Scientist: The target is a Dabb family protein from Actinomycetes, possibly a single domain of it: MSSGRGVLLHGEWWDVSALDQKTRREMSRSIEALEEIDVVRSSMTGVDVFDENALIVLIVLDSFDALAEYRSQPAYQSMAQYIQPLGLYPDKMVQFNIEMPQGAPSPGSKQLLHGCQIDASTIDAAARTVIIDQMRELGRQDFVSAATAGIDLLAGDAISQVMFFDSAEGIHEYRQHPLFSELASSIGRGDLPSTSFSLELGDHPW

The starting design is a 71-residue minibinder: MREEVKAAIDQIEELLKYPDLSFDEKFILQDIKTVFKRYMDPDDPDGPFDDGTINSYMRLYDIVAEPIKQQ

Predicted structure:
Amino acid sequence: MSSGRGVLLHGEWWDVSALDQKTRREMSRSIEALEEIDVVRSSMTGVDVFDENALIVLIVLDSFDALAEYRSQPAYQSMAQYIQPLGLYPDKMVQFNIEMPQGAPSPGSKQLLHGCQIDASTIDAAARTVIIDQMRELGRQDFVSAATAGIDLLAGDAISQVMFFDSAEGIHEYRQHPLFSELASSIGRGDLPSTSFSLELGDHPW
Amino acid sequence: MREEVKAAIDQIEELLKYPDLSFDEKFILQDIKTVFKRYMDPDDPDGPFDDGTINSYMRLYDIVAEPIKQQ
Repeated sequence: MSSGRGVLLHGEWWDVSALDQKTRREMSRSIEALEEIDVVRSSMTGVDVFDENALIVLIVLDSFDALAEYRSQPAYQSMAQYIQPLGLYPDKMVQFNIEMPQGAPSPGSKQLLHGCQIDASTIDAAARTVIIDQMRELGRQDFVSAATAGIDLLAGDAISQVMFFDSAEGIHEYRQHPLFSELASSIGRGDLPSTSFSLELGDHPW
Repeated sequence: MREEVKAAIDQIEELLKYPDLSFDEKFILQDIKTVFKRYMDPDDPDGPFDDGTINSYMRLYDIVAEPIKQQ
């Protein structure tokens, strides 16, 4: 269920395969503390449901302006100091920044969050439009509760997609849909690097 | 505004050459540069950003850049 006004979805995907479990938990806790920053509407942090080595962070902010404020906060600086020596940036991190004009669903339900980012630097604007249109059409399917797709605000020439499903069953319907096969073919035909994640909301053990 | 943004882009490019930038210094400076470059490019389908957004990122730039300049 959307909030009824637009938001910025700020997401981070971290490859934590090189970290032991104690370090992963400490990193997760330092990131979770960021939800106390005033401009953060909500925060969703957890381990990917299909990849135990992927730590996912999604921060819902009022606007792209709010992202600047968020990063200026002492709590953000403290988290950055913790992550610095882990050596994960830039090679083990992917950042998502995409607007969702309809608003994001409220956390605390059994929703599944799915995101995908495509490196589109090697294809032209027309080819990027085809991929974005495919993502948006998938976002309009009955099993999708909310979605956005478009050119990422910060990640270079990237296309970002974020989708919310009412349940984990939605990801299976998504992956079986003919439009998903078309999207996957478009990505594969271009040999486009991609990052995807899936995070269970509301009942996650975090 | 556009002259200030252009100067900031040039300054960020010089700061990114500094050795031993921390994670957040590199991460934030590269993001600010992207915001500013998209503001300067009216053909960008996700930009230009409005002046309020630019002011917000100028404030962030000032916070991040000042400690680096003093190294």

Where does it sit?

Colleague: Its second and third helices, and the loop between them, lie across a target surface that includes the helical stretch from Phe64 to Gln84, strand residues Trp14 and Gln95, and a loop carrying Leu153 and Leu154. All structures and outcomes here are computed predictions, unverified by measurement. Each variant is compared with the baseline, the best design so far.

Scientist: Binder Tyr57, in helix 3, hydrogen-bonds to the backbone of target Phe64 and rests against Phe64 and Ala68. Does Tyr57Phe increase binding, decrease it or leave it unchanged?

Colleague: Predicted binding is essentially unchanged, so Tyr57 stays. The ring keeps both neighbors and adds target Leu67, suggesting that packing matters more than the hydroxyl.

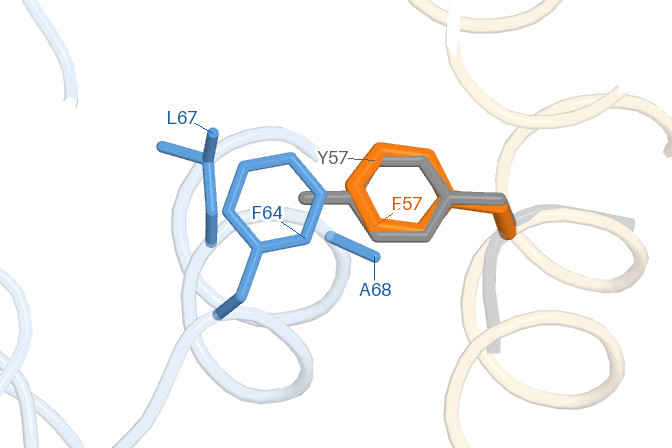
Tyr57Phe beside target Phe64, Leu67 and Ala68, with the old side chain gray, the new one orange and target residues blue. These views use one predicted model apiece and draw its polar contacts as dashes; the description keeps to bonds found in a majority of the models.

Scientist: Binder Asp31, in helix 2, forms a salt bridge with target Arg71, hydrogen-bonds to Gln95 and touches Leu154. Binder loop residue Asp46 touches target Ile151. Should I expect Asp31Arg/Asp46Ser to leave binding intact?

Colleague: Expect a large change for the worse, with no reliable pose. Arginine facing target Arg71 plausibly turns attraction into repulsion, though either edit could contribute.

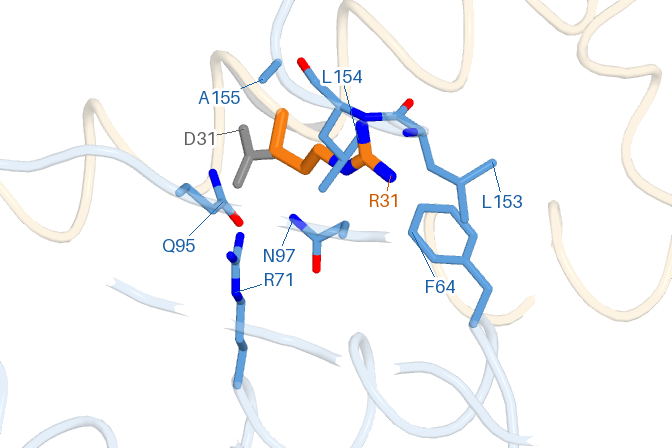
Asp31Arg, laid onto the earlier design's pose, near target Arg71, Gln95 and Leu154.

Scientist: Binder Val35, in helix 2, leans on target Phe64. Would Val35Ala improve, impair or maintain binding?

Colleague: It is predicted to impair it. Alanine still reaches target Phe64 but probably covers less of the ring. Elsewhere, binder Asp24 gains a hydrogen bond to target Tyr76, while contacts with target Ala80 and Asp65 are lost.

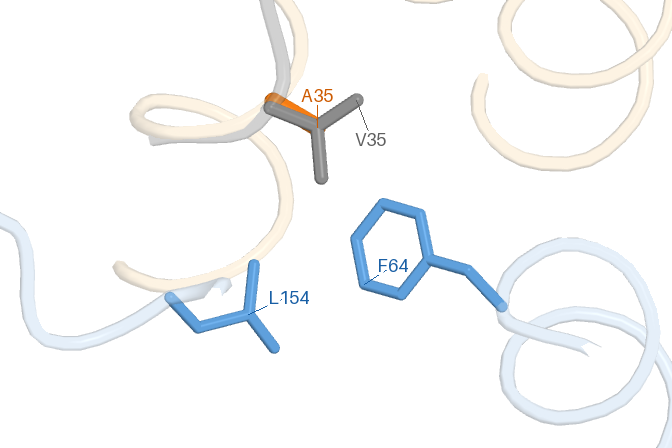
Val35Ala beside target Phe64 and Leu154.

Scientist: Binder Asp24, in helix 2, touches target Ala80, and binder Tyr57 lies against target Phe64 and Ala68. Is Asp24Trp/Tyr57Leu going to bind worse?

Colleague: Yes, far worse in the prediction, without a dependable pose. Tryptophan may be too bulky, or leucine a poor substitute for a flat ring; the two effects cannot be separated.

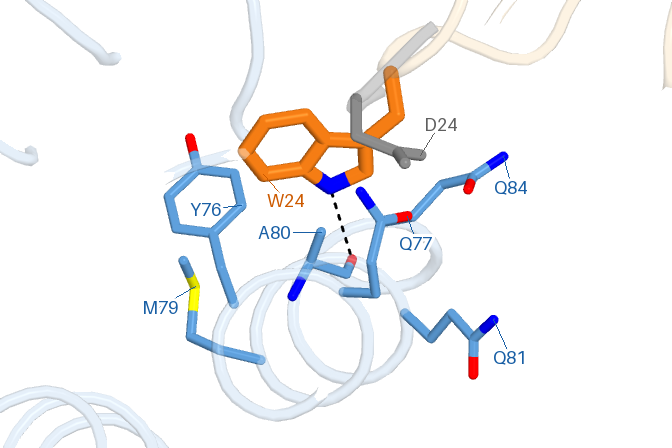
Asp24Trp near target Tyr76, Ala80 and Gln84.

Scientist: Binder Gln11, in helix 1, has no stable target contact, while binder loop residue Phe49 nestles against target Phe64 and Leu153. How does predicted affinity change with Gln11His/Phe49Ile?

Colleague: It falls, and the pose becomes uncertain. Losing an aromatic ring between two hydrophobic partners is the likelier cause, but the histidine is not ruled out.

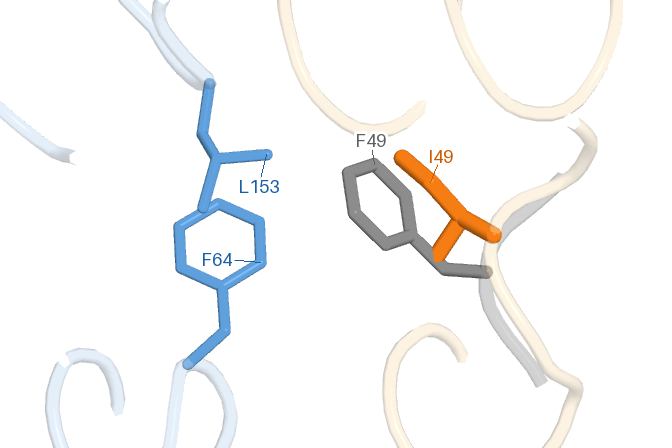
Phe49Ile beside target Phe64 and Leu153.

Scientist: Binder Phe23, in helix 2, contacts target Trp14, Ala80, Ile83, Gln84 and Tyr89, with a backbone hydrogen bond to Gln84. Is Phe23Tyr a poorer binder than the baseline?

Colleague: No, it is predicted to be about equivalent, and Phe23 stays. Tyrosine keeps only the packing with target Ile83, Gln84 and Tyr89, so this patch seems to tolerate some rearrangement.

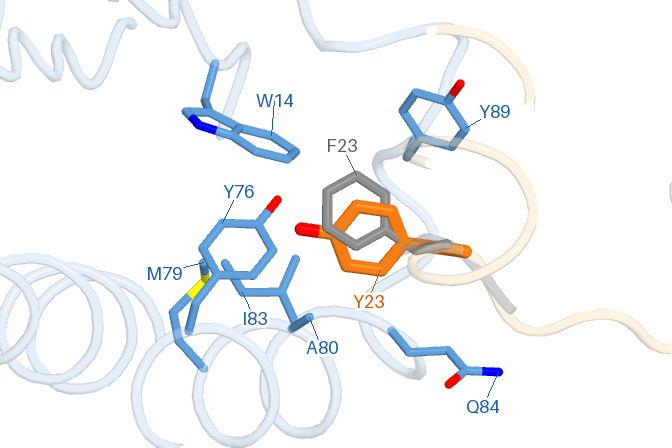
Phe23Tyr among target Trp14, Ile83, Gln84 and Tyr89.

Scientist: Binder Thr34, in helix 2, touches target Leu154. How would you classify the effect of Thr34Glu?

Colleague: Predicted binding increases, making this the new baseline. Glutamate still touches target Leu154, and binder Pro48 now meets target Leu153. No new salt bridge to the target appears. Glutamate suits helices better than threonine does, which may help.

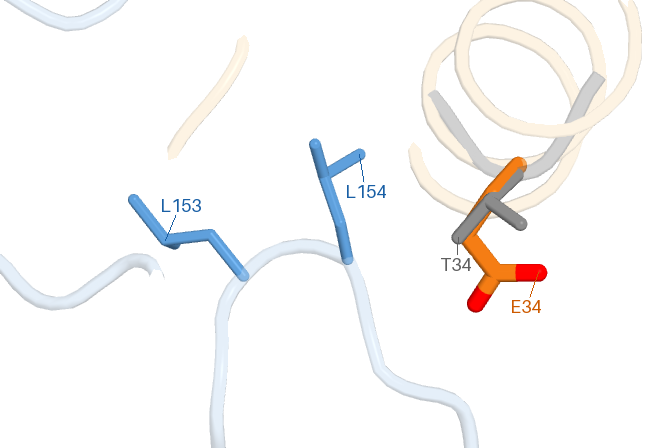
Thr34Glu beside target Leu153 and Leu154.

Scientist: Binder Ile28, in helix 2, now sits against target Arg71 and Tyr76. Should Ile28Glu leave binding intact or change it?

Colleague: The model has it changing for the worse, even though glutamate forms a salt bridge with target Arg71 and a hydrogen bond to Tyr76. Those bonds may not repay the cost of stripping water from a charge and losing isoleucine's hydrophobic fit.

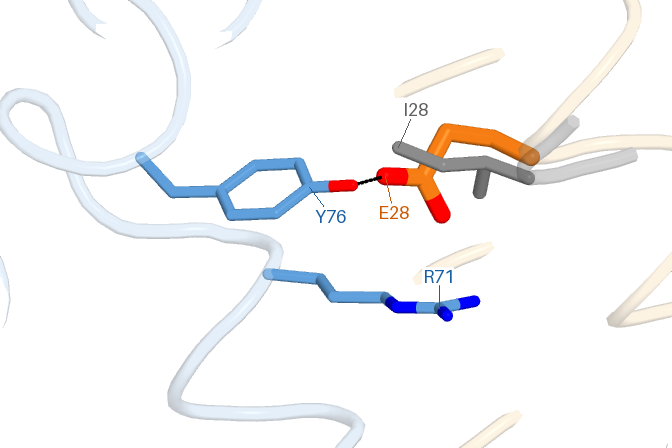
Ile28Glu beside target Arg71 and Tyr76.

Scientist: Binder Ile63, in helix 3, only grazes target Ser72. What is your estimate for Ile63Arg?

Colleague: It likely impairs binding severely, and no credible pose emerges. So light a contact does not explain that. Perhaps a positive charge fits badly here, or the binder's own packing suffers.

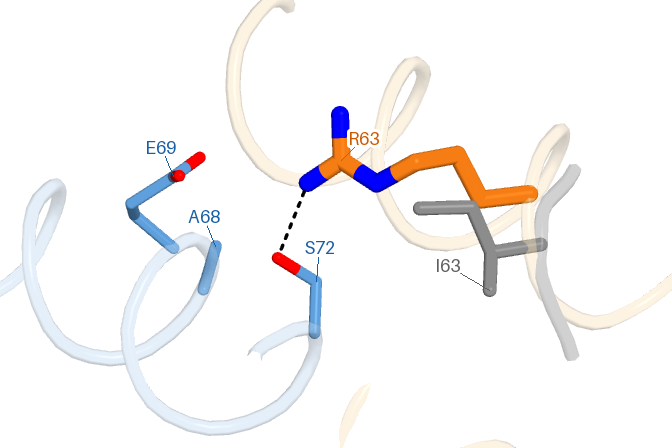
Ile63Arg near target Ala68, Glu69 and Ser72.

Scientist: Binder Asp24 hydrogen-bonds to target Tyr76 and touches Ala80. One helical turn along, binder Phe27 contacts target Arg71, Tyr89, Met93 and Gln95. Will Asp24Phe/Phe27Asn bind worse?

Colleague: No, it is predicted to bind better, and both edits join the baseline. Phe24 settles against target Ala80, Ile83 and Gln84, and Asn27 hydrogen-bonds to target Arg71. Binder Ser22 and Ile63 also pack against target Gln84 and Ser72, respectively. Moving the ring may cover the hydrophobic patch better, but neither edit can be credited alone.

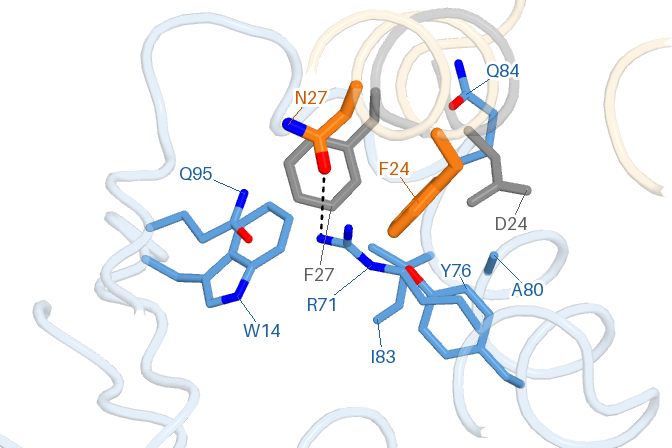
Asp24Phe/Phe27Asn among target Arg71, Ala80, Ile83 and Gln84.

Scientist: In this baseline, binder Ile28 touches just target Arg71. What happens to predicted affinity with Ile28Tyr?

Colleague: It falls sharply. Tyrosine touches both target Arg71 and Tyr76, but binder Asn27 loses its bond to Arg71. Taken with the glutamate result, this suggests the position prefers a compact, nonpolar side chain.

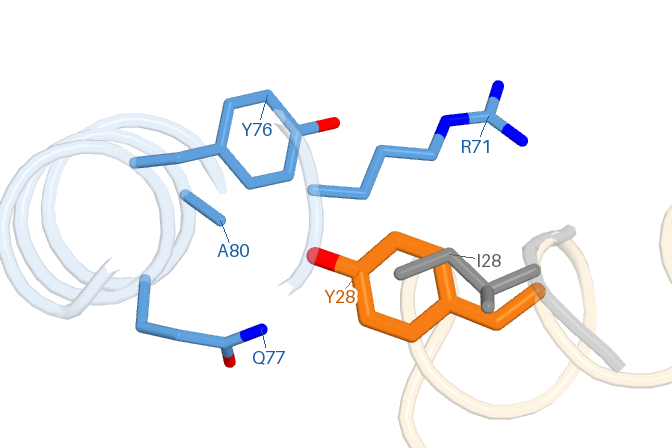
Ile28Tyr beside target Arg71 and Tyr76.

Scientist: Binder Phe23 now contacts target Trp14, Pro90 and Met93, keeping its backbone bond to Gln84. Binder Lys26, also in helix 2, has no lasting contact. Is Phe23Met/Lys26His a poorer binder?

Colleague: No, it is modelled as roughly equivalent, and neither edit is kept. Met23 lies against target Trp14, Tyr89 and Pro90, and His26 brushes Tyr89. Binder Asn27's bond to target Arg71 and binder Ile63's packing on target Ser72 drop out. Methionine may be hydrophobic enough to stand in for the ring.

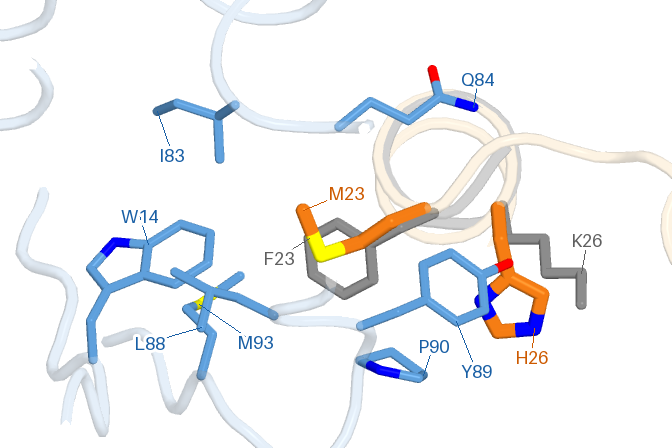
Phe23Met/Lys26His near target Trp14, Tyr89 and Pro90.

Scientist: Binder Tyr57 still bonds to the backbone of target Phe64 and touches Phe64 and Ala68. On this baseline, does Tyr57Phe increase or decrease binding?

Colleague: Neither appreciably, by prediction, so tyrosine remains. The ring again adds target Leu67, and the hydroxyl again looks dispensable. Binder Asn27 trades its bond to target Arg71 for contact with Met93.

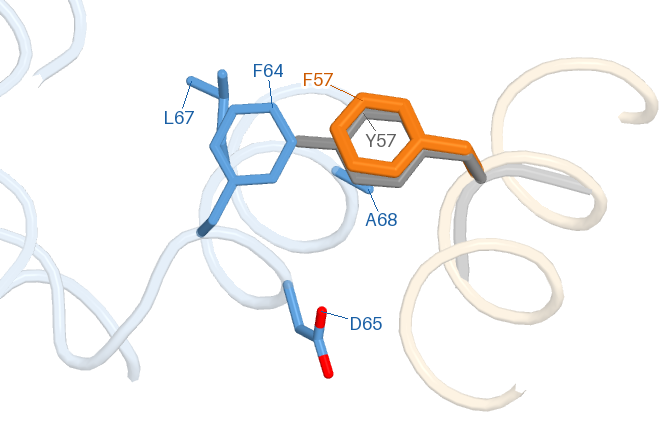
Tyr57Phe beside target Phe64, Asp65, Leu67 and Ala68.

Scientist: Binder Pro67, in helix 3, makes no consistent target contact. Should I expect Pro67Gln to change binding?

Colleague: Yes, the predicted change is for the better, and it is carried forward. Gln67 only skims target Gln77. Binder Ser56 gains contact with target Asp65, while the Asn27 bond and Ile63 packing are lost. These contacts hardly explain the gain; replacing proline, which lacks a backbone hydrogen-bond donor, may steady the helix.

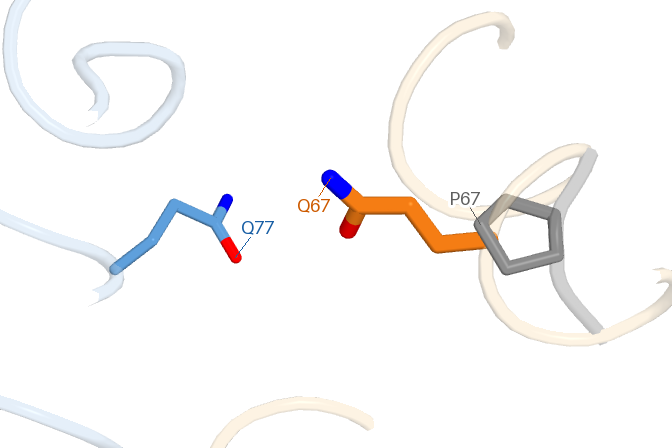
Pro67Gln near target Gln77.

Scientist: Binder Asp31 retains its salt bridge to target Arg71, its bond to Gln95 and its contact with Leu154. Would Asp31Gly improve, impair or maintain binding?

Colleague: It likely impairs it. Glycine makes only faint contact with target Leu154, and binder Arg38 stops packing against target Leu153, though binder Asn27 regains its bond to target Arg71. This single edit suggests the acid matters, although glycine may also loosen the helix.

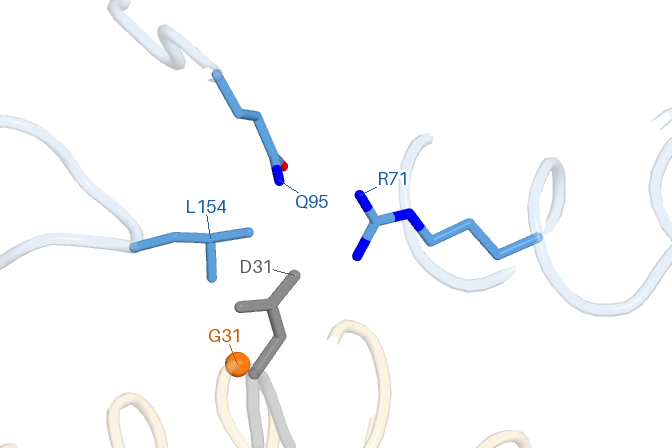
Asp31Gly near target Arg71, Gln95 and Leu154.

Scientist: Binder Ile63 is back to grazing target Ser72. Is Ile63Phe going to bind worse?

Colleague: No, predicted binding is about equal, so isoleucine stays. The ring rests on target Ser72 and Gln77, polar partners that probably offer it little. Bulk alone therefore seems an unlikely explanation for the arginine result.

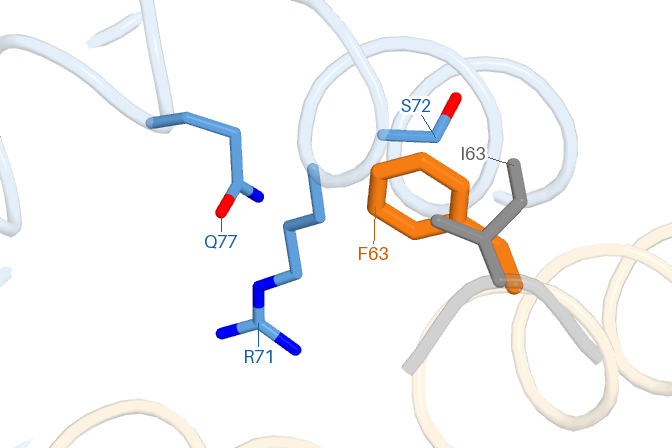
Ile63Phe near target Arg71, Ser72 and Gln77.

Scientist: Which design is best overall?

Colleague: The one carrying Asp24Phe/Phe27Asn/Thr34Glu/Pro67Gln, predicted to bind far better than the start, with a confidently modelled interface: MREEVKAAIDQIEELLKYPDLSFFEKNILQDIKEVFKRYMDPDDPDGPFDDGTINSYMRLYDIVAEQIKQQ

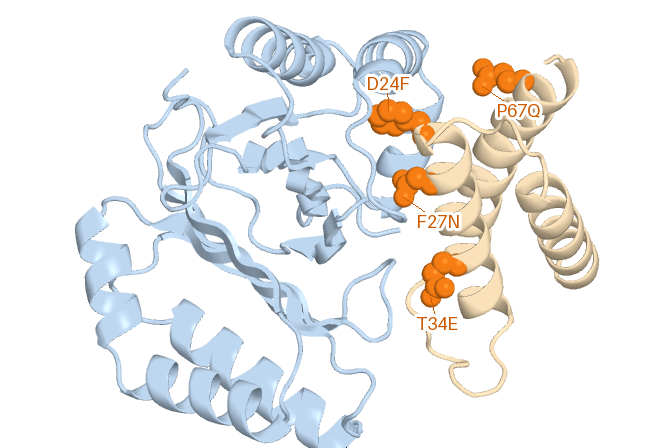
The final complex, with the target pale blue, the binder pale orange and side chains that differ from the start as orange spheres.

Scientist: What does this target want from a binder?

Colleague: The predictions favor two hydrophobic patches with an acid between them. Binder Phe23 and Phe24 cover the patch around target Trp14, Ile83 and Met93, with Asn27 alongside; position 23 also accepts tyrosine, or methionine when paired with His26. Binder Val35, Phe49 and an aromatic ring at 57 surround target Phe64. In between, binder Asp31 pairs with target Arg71 and Gln95, flanked by a compact, nonpolar Ile28.

Binder Arg38 hydrogen-bonds to the backbone of target Asp152 and Leu153, and binder Thr53 and Leu60 lie along the target's helical face, though no variant probes those three. Glutamate at binder position 34 and glutamine at 67 are favored, possibly for helix stability.

In the binder, the predictions argue against removing the acid at 31, shrinking Val35, putting glutamate or tyrosine at 28, or placing arginine at 63. Leucine at 57, isoleucine at 49 and tryptophan at 24 are suspect, but each appears only in a paired edit.